Nanobody substitutions against hagfish ubiquitinyl hydrolase 1

An isoleucine ringed by aspartates and a glutamate marks this site on ubiquitinyl hydrolase 1 from Eptatretus burgeri. All structures and effects on binding described here are computed predictions, and none has been measured in a laboratory.

Target, possibly a single domain of the protein: MLQEITLYPDKHGCVHDLLEECKKTVTLSENGSGKLRLLEIVSYKIIGIRQEDELLECLNSATSRTYRIEEVPLDQVEMDKDQEMLVPVAHFHKEVFGTFGIPFLLRMCQDEPFREVARRIQMMFNVPDKEFEKFKFTIVMMGRPQYIKEDEYIVDLKDFEPQPGGMVQTRPWLGLDHFNKAPKRSRYPYLEKAIKIHN

Starting nanobody: QVQLQESGGGLVQAGGSLRLSCAGSGRMSDIKLMAWFRQAPGKEREFVSSINFNSDKLVYRDSVKGRFTIARDNAANAVYLQMNSLKPEDTAVYYCAAREDRGNLDYWGQGTQVTVSS

This is the structural model for those sequences.
């Protein structure tokens, strides 16, 4: 469930201090990780996870930036960097620059059949089979969607790494191409709160 | 290019065993992953097992773990699928597939029929 909460942290503090303050005002999942993370979002896409030691005064305050705090899903707390990757996922319909809805991070495993990734997404959003069969999946890099053959693609994490010697900060993302019927608020079972930071 | 040819399919009783072979020809040195898929009549094609040539990582569909074994024979440019404790639900056409460095599985064999009678 996505909620908006206003916090007034000390601008000389760090992201860790903000996360600890947030824990005091929200109720975490009973059997969850107990860990929070701060996401930076631009144009309905997650562009990064802010580091806990990062100073709050150094966060980009442009109105185009949205910050969200969420509880880290249990399967994302301890990850094998050689075999697993957090992949940013965003929604669009036909035009990759027309992103919408609530982006999320998804754990993907090397050599995992993509059908299993798709099934996890379907279960995560509780999408009925009839609607989900209309979803298409893409690997998007530098504004170019490359459609995935769901029944045939085997996850290769190199497909989601920035290109060697390529554009800095250009990271591939997993695109969900579907008609915009998503609810206006999150239905993710692991999302607790979205928080606007006022400077 | 790469060409793949499956063999070893057939009719077997439940509980029996079969060994599928996928022989590769052409530029096999470019191949980094090989996999087995299967498709039963009226169903979607589904992943069975894969072997990553760079890491030697093996992946299995949950329903075949402990019963099927994928193995590579570099000298023969072949990949095998040893199928033990076969069940009627394993009945399908089995396809061998291969991929170069990344992206889609571009090379597919024509398939071999496996039929498990109860």
């Amino acid at each position: 469930m996505l909620q908006e909460i206003t916090l007034y942290p000390d601008k000389h503090g760090c992201v860790h201090d903000l996360l600890e303050e947030c824990k005091k005002t929200v109720t975490l999942s009973e059997n969850g990780s107990g860990k929070l993370r701060l996401l930076e979002i631009v144009s309905y896409k997650i562009i990064g996870i802010r580091q806990e030691d990062e100073l709050l005064e150094c966060l980009n305050s442009a109105t185009s930036r949205t910050y969200r705090i969420e509880e880290v899903p249990l399967d994302q707390v301890e990850m094998d960097k050689d075999q697993e990757m957090l992949v940013p996922v965003a929604h669009f319909h036909k035009e990759v620059f027309g992103t919408f809805g609530i982006p999320f991070l998804l754990r993907m495993c090397q050599d995992e059949p993509f059908r299993e990734v798709a099934r996890r997404i379907q279960m995560m959003f509780n999408v009925p089979d009839k609607e989900f069969e209309k979803f298409k999946f893409t690997i998007v890099m530098m504004g170019r969607p490359q459609y995935i053959k769901e029944d045939e693609y085997i996850v290769d994490l190199k497909d989601f790494e920035p290109q060697p010697g390529g554009m800095v900060q250009t990271r591939p993302w997993l695109g969900l191409d579907h008609f915009n019927k998503a609810p206006k608020r999150s239905r993710y079972p692991y999302l607790e709160k979205a928080i606007k930071i006022h400077n | 290019q790469v060409q793949l040819q499956e063999s070893g399919g057939g009719l077997v009783q439940a509980g029996g065993s079969l060994r599928l072979s996928c022989a590769g020809s052409g530029r096999m040195s470019d191949i980094k992953l090989m996999a087995w898929f299967r498709q039963a009549p009226g169903k979607e094609r589904e992943f069975v097992s894969s072997i990553n040539f760079n890491s030697d990582k093996l992946v299995y569909r949950d329903s075949v773990k402990g019963r099927f074994t994928i193995a590579r024979d570099n000298a023969a440019n072949a990949v095998y699928l040893q199928m033990n404790s076969l069940k009627p639900e394993d009945t399908a056409v089995y396809y061998c597939a291969a991929r170069e460095d990344r992206g889609n599985l571009d090379y597919w064999g024509q398939g071999t029929q496996v039929t498990v009678s109860s």

Numbering runs sequentially along each chain and follows no antibody scheme. The isoleucine is target I154, covered at the start by binder L33, F37, F47 and L105. Around it, binder R45 pairs with target E152, binder R99 pairs with target D156, and CDR2 meets target D111.

1. G103V adds a side chain in the binder's CDR3, where glycine only grazes target Y153 and D159. The mutant is disfavored by the calculation, so the starting design remains the running best. The valine lies against target I139, Q146 and Y153, while binder R102 loses its packing with target D159. A branched residue may cost the loop more in strain than the new contacts repay.

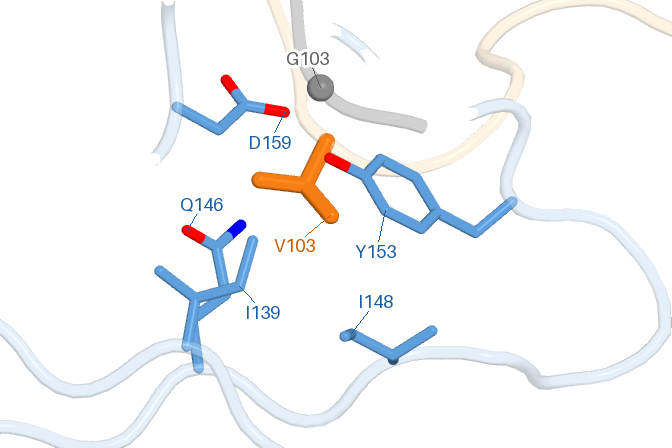
G103V near target I139, Q146 and Y153, with the old side chain in gray, the new one in orange and target residues in blue. In every panel, a dashed line is a polar contact in that particular model; the description keeps to bonds found in a majority of the models.

2. R102W replaces a CDR3 arginine that hydrogen-bonds to the backbone of target K158 and rests against D159. The result is a large predicted loss. The mutant cannot be placed reliably on the target, so there are no contacts to interpret. A rigid indole may be too bulky for this polar edge.

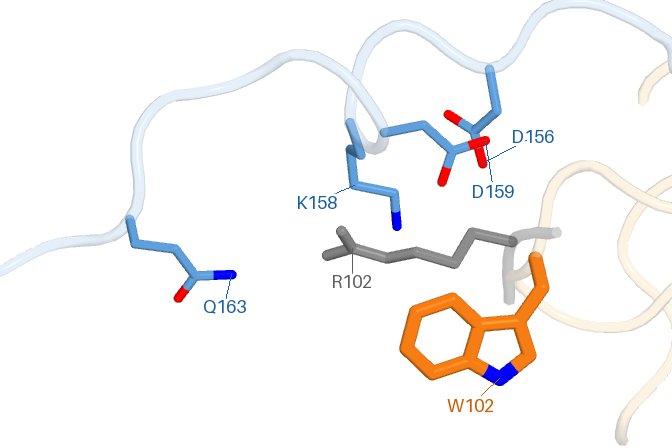
R102W beside target D156, K158 and D159.

3. R102S exchanges the same arginine, with its contacts to target K158 and D159, for a small polar residue. It comes out ahead in the prediction and becomes the running best. The serine sits against target D156 and hydrogen-bonds to D159, although binder E44 loses its salt bridge to target R115. A short hydroxyl side chain probably fits beside these aspartates more easily than arginine or tryptophan does.

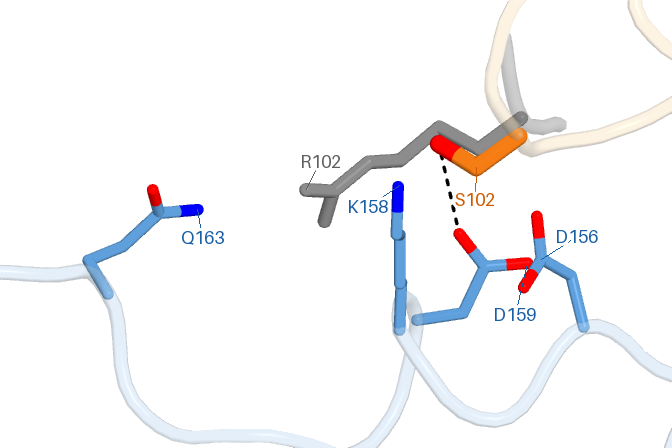
R102S beside target D156, K158 and D159.

4. L33Y puts a phenol in CDR1, where the leucine presses on target I154. This is predicted to destabilize the complex severely. No dependable binding geometry emerges, and one possibility is that the space over the isoleucine cannot take both a ring and its hydroxyl.

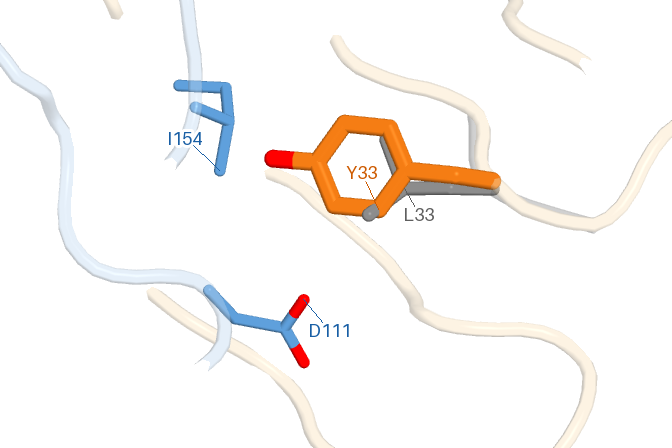
L33Y with target D111 and I154.

5. L33F replaces that leucine over target I154 with a ring lacking the hydroxyl. The modelled interface deteriorates, though less than with tyrosine, and leucine stays. The phenylalanine touches target D111 and I154, but binder V59 comes away from D111 and binder S102 loses its hydrogen bond to target D159. Both aromatic mutants suggest that extra bulk here disturbs the surrounding fit.

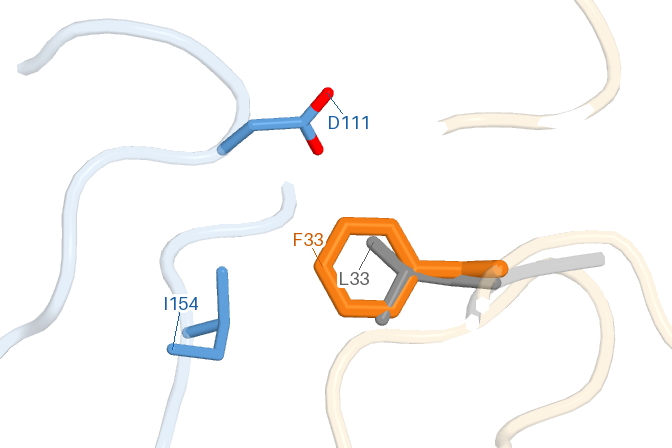
L33F with target D111 and I154.

6. N52K alters a CDR2 asparagine that touches and hydrogen-bonds to target D111. The calculation strongly disfavors it. The new lysine and binder K57 both form salt bridges with D111, while binder R99 loses its bridge to target D156. The short, neutral hydrogen bond seems to suit this spot better than exposed charge pairs, which must compete with water.

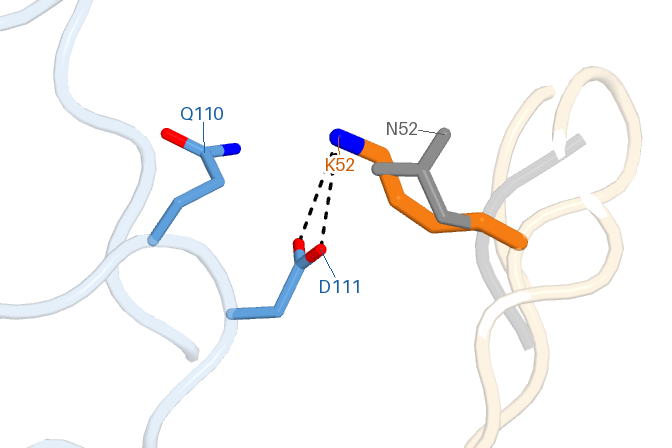
N52K next to target Q110 and D111.

7. N104M changes a CDR3 asparagine lying against target K149. The prediction is essentially unchanged, and the substitution is not kept. Methionine reaches target Y153, and binder G103 and L105 gain main-chain hydrogen bonds to target I154 and E152, respectively. Losses elsewhere, including the bridge from binder R99 to target D156, may cancel these additions.

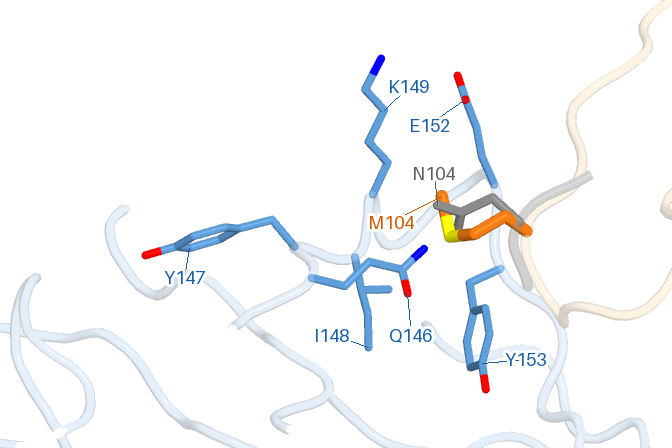
N104M among target I148, K149, E152 and Y153.

8. L105W enlarges a CDR3 leucine that, in the running best, only brushes target E152 and I154. The mutant comes out far behind in the prediction. Its position on the target is uncertain, leaving no contacts to explain the result. The leucine's light contact apparently does not mean there is room for an indole.

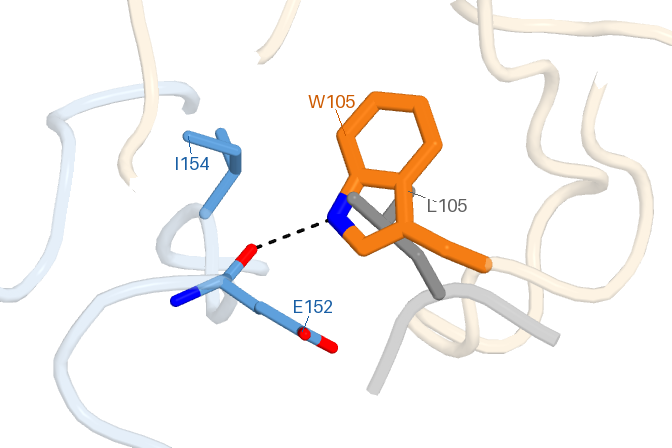
L105W with target E152 and I154.

9. A35W replaces a CDR1 alanine that is only just in reach of target I154. A large predicted loss follows, with no trustworthy arrangement of the complex. Tryptophan plausibly crowds the binder side chains that already enclose the isoleucine.

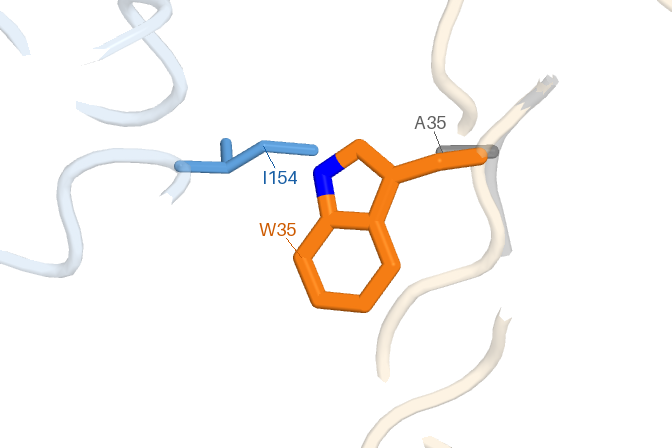
A35W near target I154, with the mutant laid onto the earlier design's pose.

10. K57Y substitutes a CDR2 lysine that hydrogen-bonds to target Q83 and the backbone of Q110. The modelled interface deteriorates sharply. Tyrosine makes neither bond and merely skims target Q110 and D111. The flexible lysine probably brings its amine to acceptors that a stiff ring cannot reach.

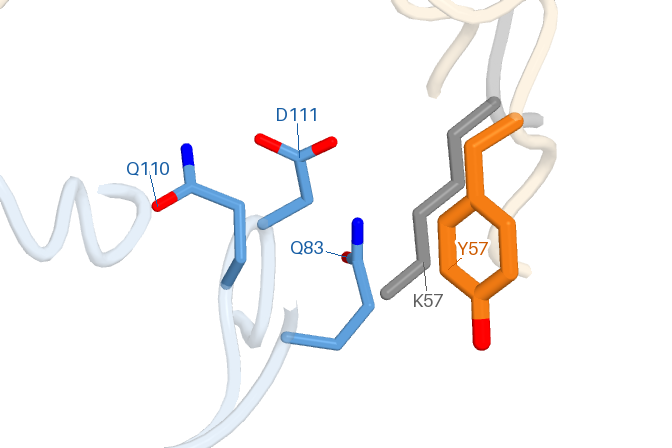
K57Y near target Q83, Q110 and D111.

11. D101N neutralizes a CDR3 aspartate that pairs with target K158 in the starting design but has only a glancing contact with target D156 in the running best. The calculation favors it, and it is carried forward with R102S. The asparagine itself hardly meets target D156 and K158. Elsewhere, binder G103 gains a main-chain hydrogen bond with target I154, binder L105 closes on that isoleucine, and binder L33 reaches target D111. Removing a negative charge near an acidic surface may let the loop settle closer.

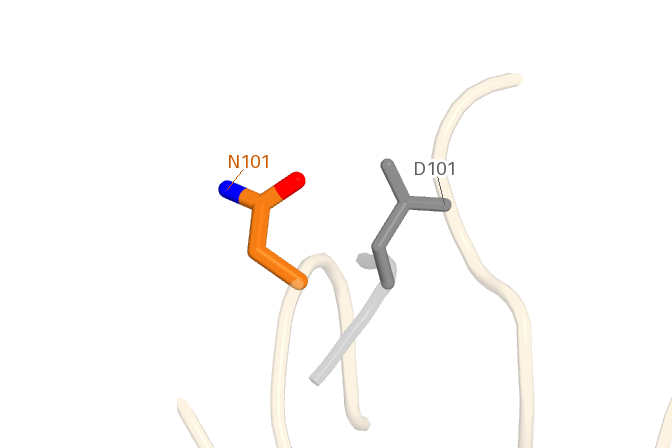
D101N, with no target residue close enough to be drawn.

12. G103D places an acid at the CDR3 glycine, whose backbone now hydrogen-bonds to target I154 and D159. The predicted loss is large. The aspartate bonds to target Q146, but both backbone bonds disappear and its carboxylate sits near target D159. Charge repulsion likely adds to the cost of fitting a side chain here.

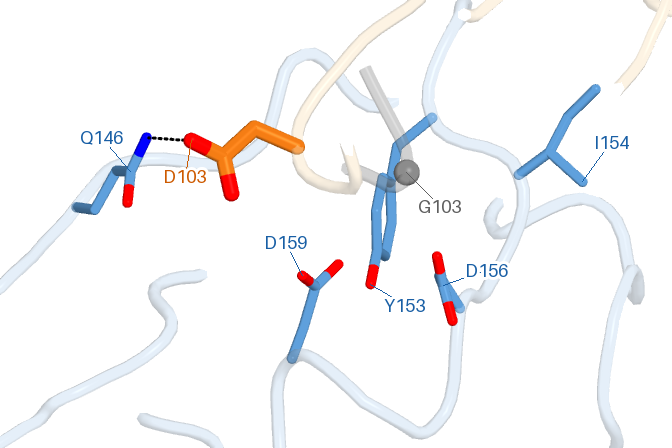
G103D among target Q146, I154 and D159.

13. G103A adds just a methyl group to the same glycine, bonded to target I154 and D159. It comes out behind the running best in the prediction. Alanine touches target Y153 but gives up the backbone hydrogen bonds. Taken with valine and aspartate, this suggests that the loop needs the small size or conformational freedom of glycine.

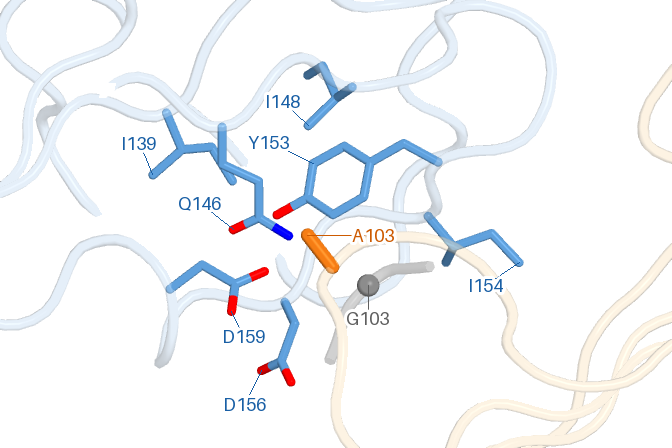
G103A among target Y153, I154 and D159.

14. N104F puts an aromatic ring at the CDR3 asparagine, which by now makes only faint contact with target Y153. The substitution is predicted to stabilize the complex and joins the running best. The ring nestles against target I139, Q146, I148 and Y153. In the binder's framework, F37 shifts from target E152 to D151, and R45 gains a salt bridge with that aspartate. Phenylalanine appears to cover this largely nonpolar patch more fully than methionine, although the two are tested in different backgrounds.

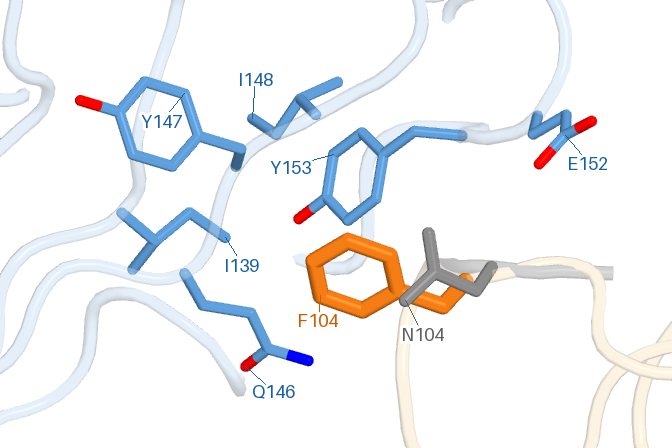
N104F with target I139, Q146, I148 and Y153.

15. S102T adds a methyl group to the CDR3 serine, now only loosely in touch with target D156 and D159. The prediction stays about level, and serine is retained. Threonine sits just as lightly on both aspartates, so either small hydroxyl residue seems to serve.

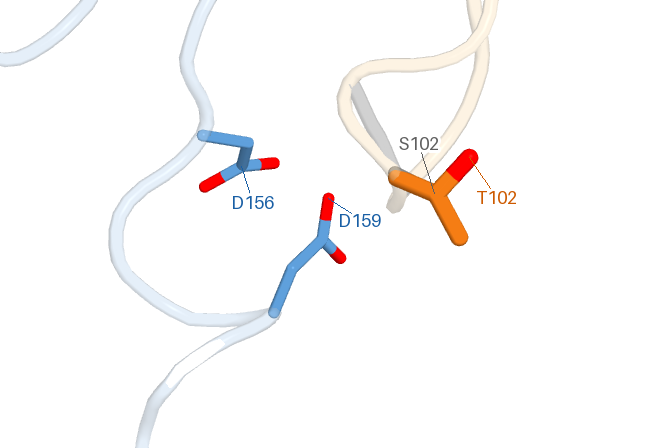
S102T beside target D156 and D159.

The best design overall is R102S + D101N + N104F. It comes out far ahead of the starting nanobody in the prediction, and its interface is modelled with confidence.

Final nanobody: QVQLQESGGGLVQAGGSLRLSCAGSGRMSDIKLMAWFRQAPGKEREFVSSINFNSDKLVYRDSVKGRFTIARDNAANAVYLQMNSLKPEDTAVYYCAARENSGFLDYWGQGTQVTVSS

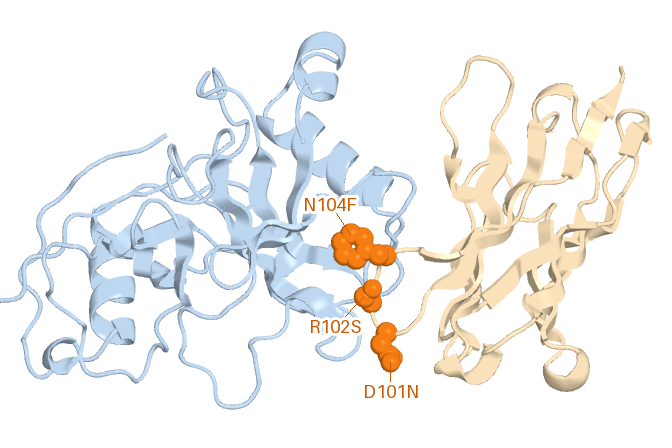
The whole final complex, with the target in pale blue, the binder in pale orange and the side chains of R102S + D101N + N104F as orange spheres.

The predictions favor a binder that encloses target I154 with the nonpolar side chains L33, F37, F47 and L105, and lays a phenylalanine at position 104 on the neighboring patch of target I139, I148 and Y153. They also favor a close approach of CDR3, with glycine at 103 and main-chain hydrogen bonds from binder G103 and L105 to target I154 and E152.

Around the acidic rim, the preferred design pairs binder R45 with target D151 and E152, and binder R99 with target D111. In CDR2 it keeps N52 for its hydrogen bond to target D111, and K57 for its bonds to target Q83 and Q110. Binder position 101 does better with a neutral amide than with an acid, and 102 with a small hydroxyl residue.

The calculations argue against aromatic residues at binder position 33, tryptophan at 35, 102 or 105, tyrosine at 57, and every side chain tried at 103, especially an acid. Lysine at 52 is also disfavored, so adding positive charge against this acidic surface does not by itself bring a predicted gain.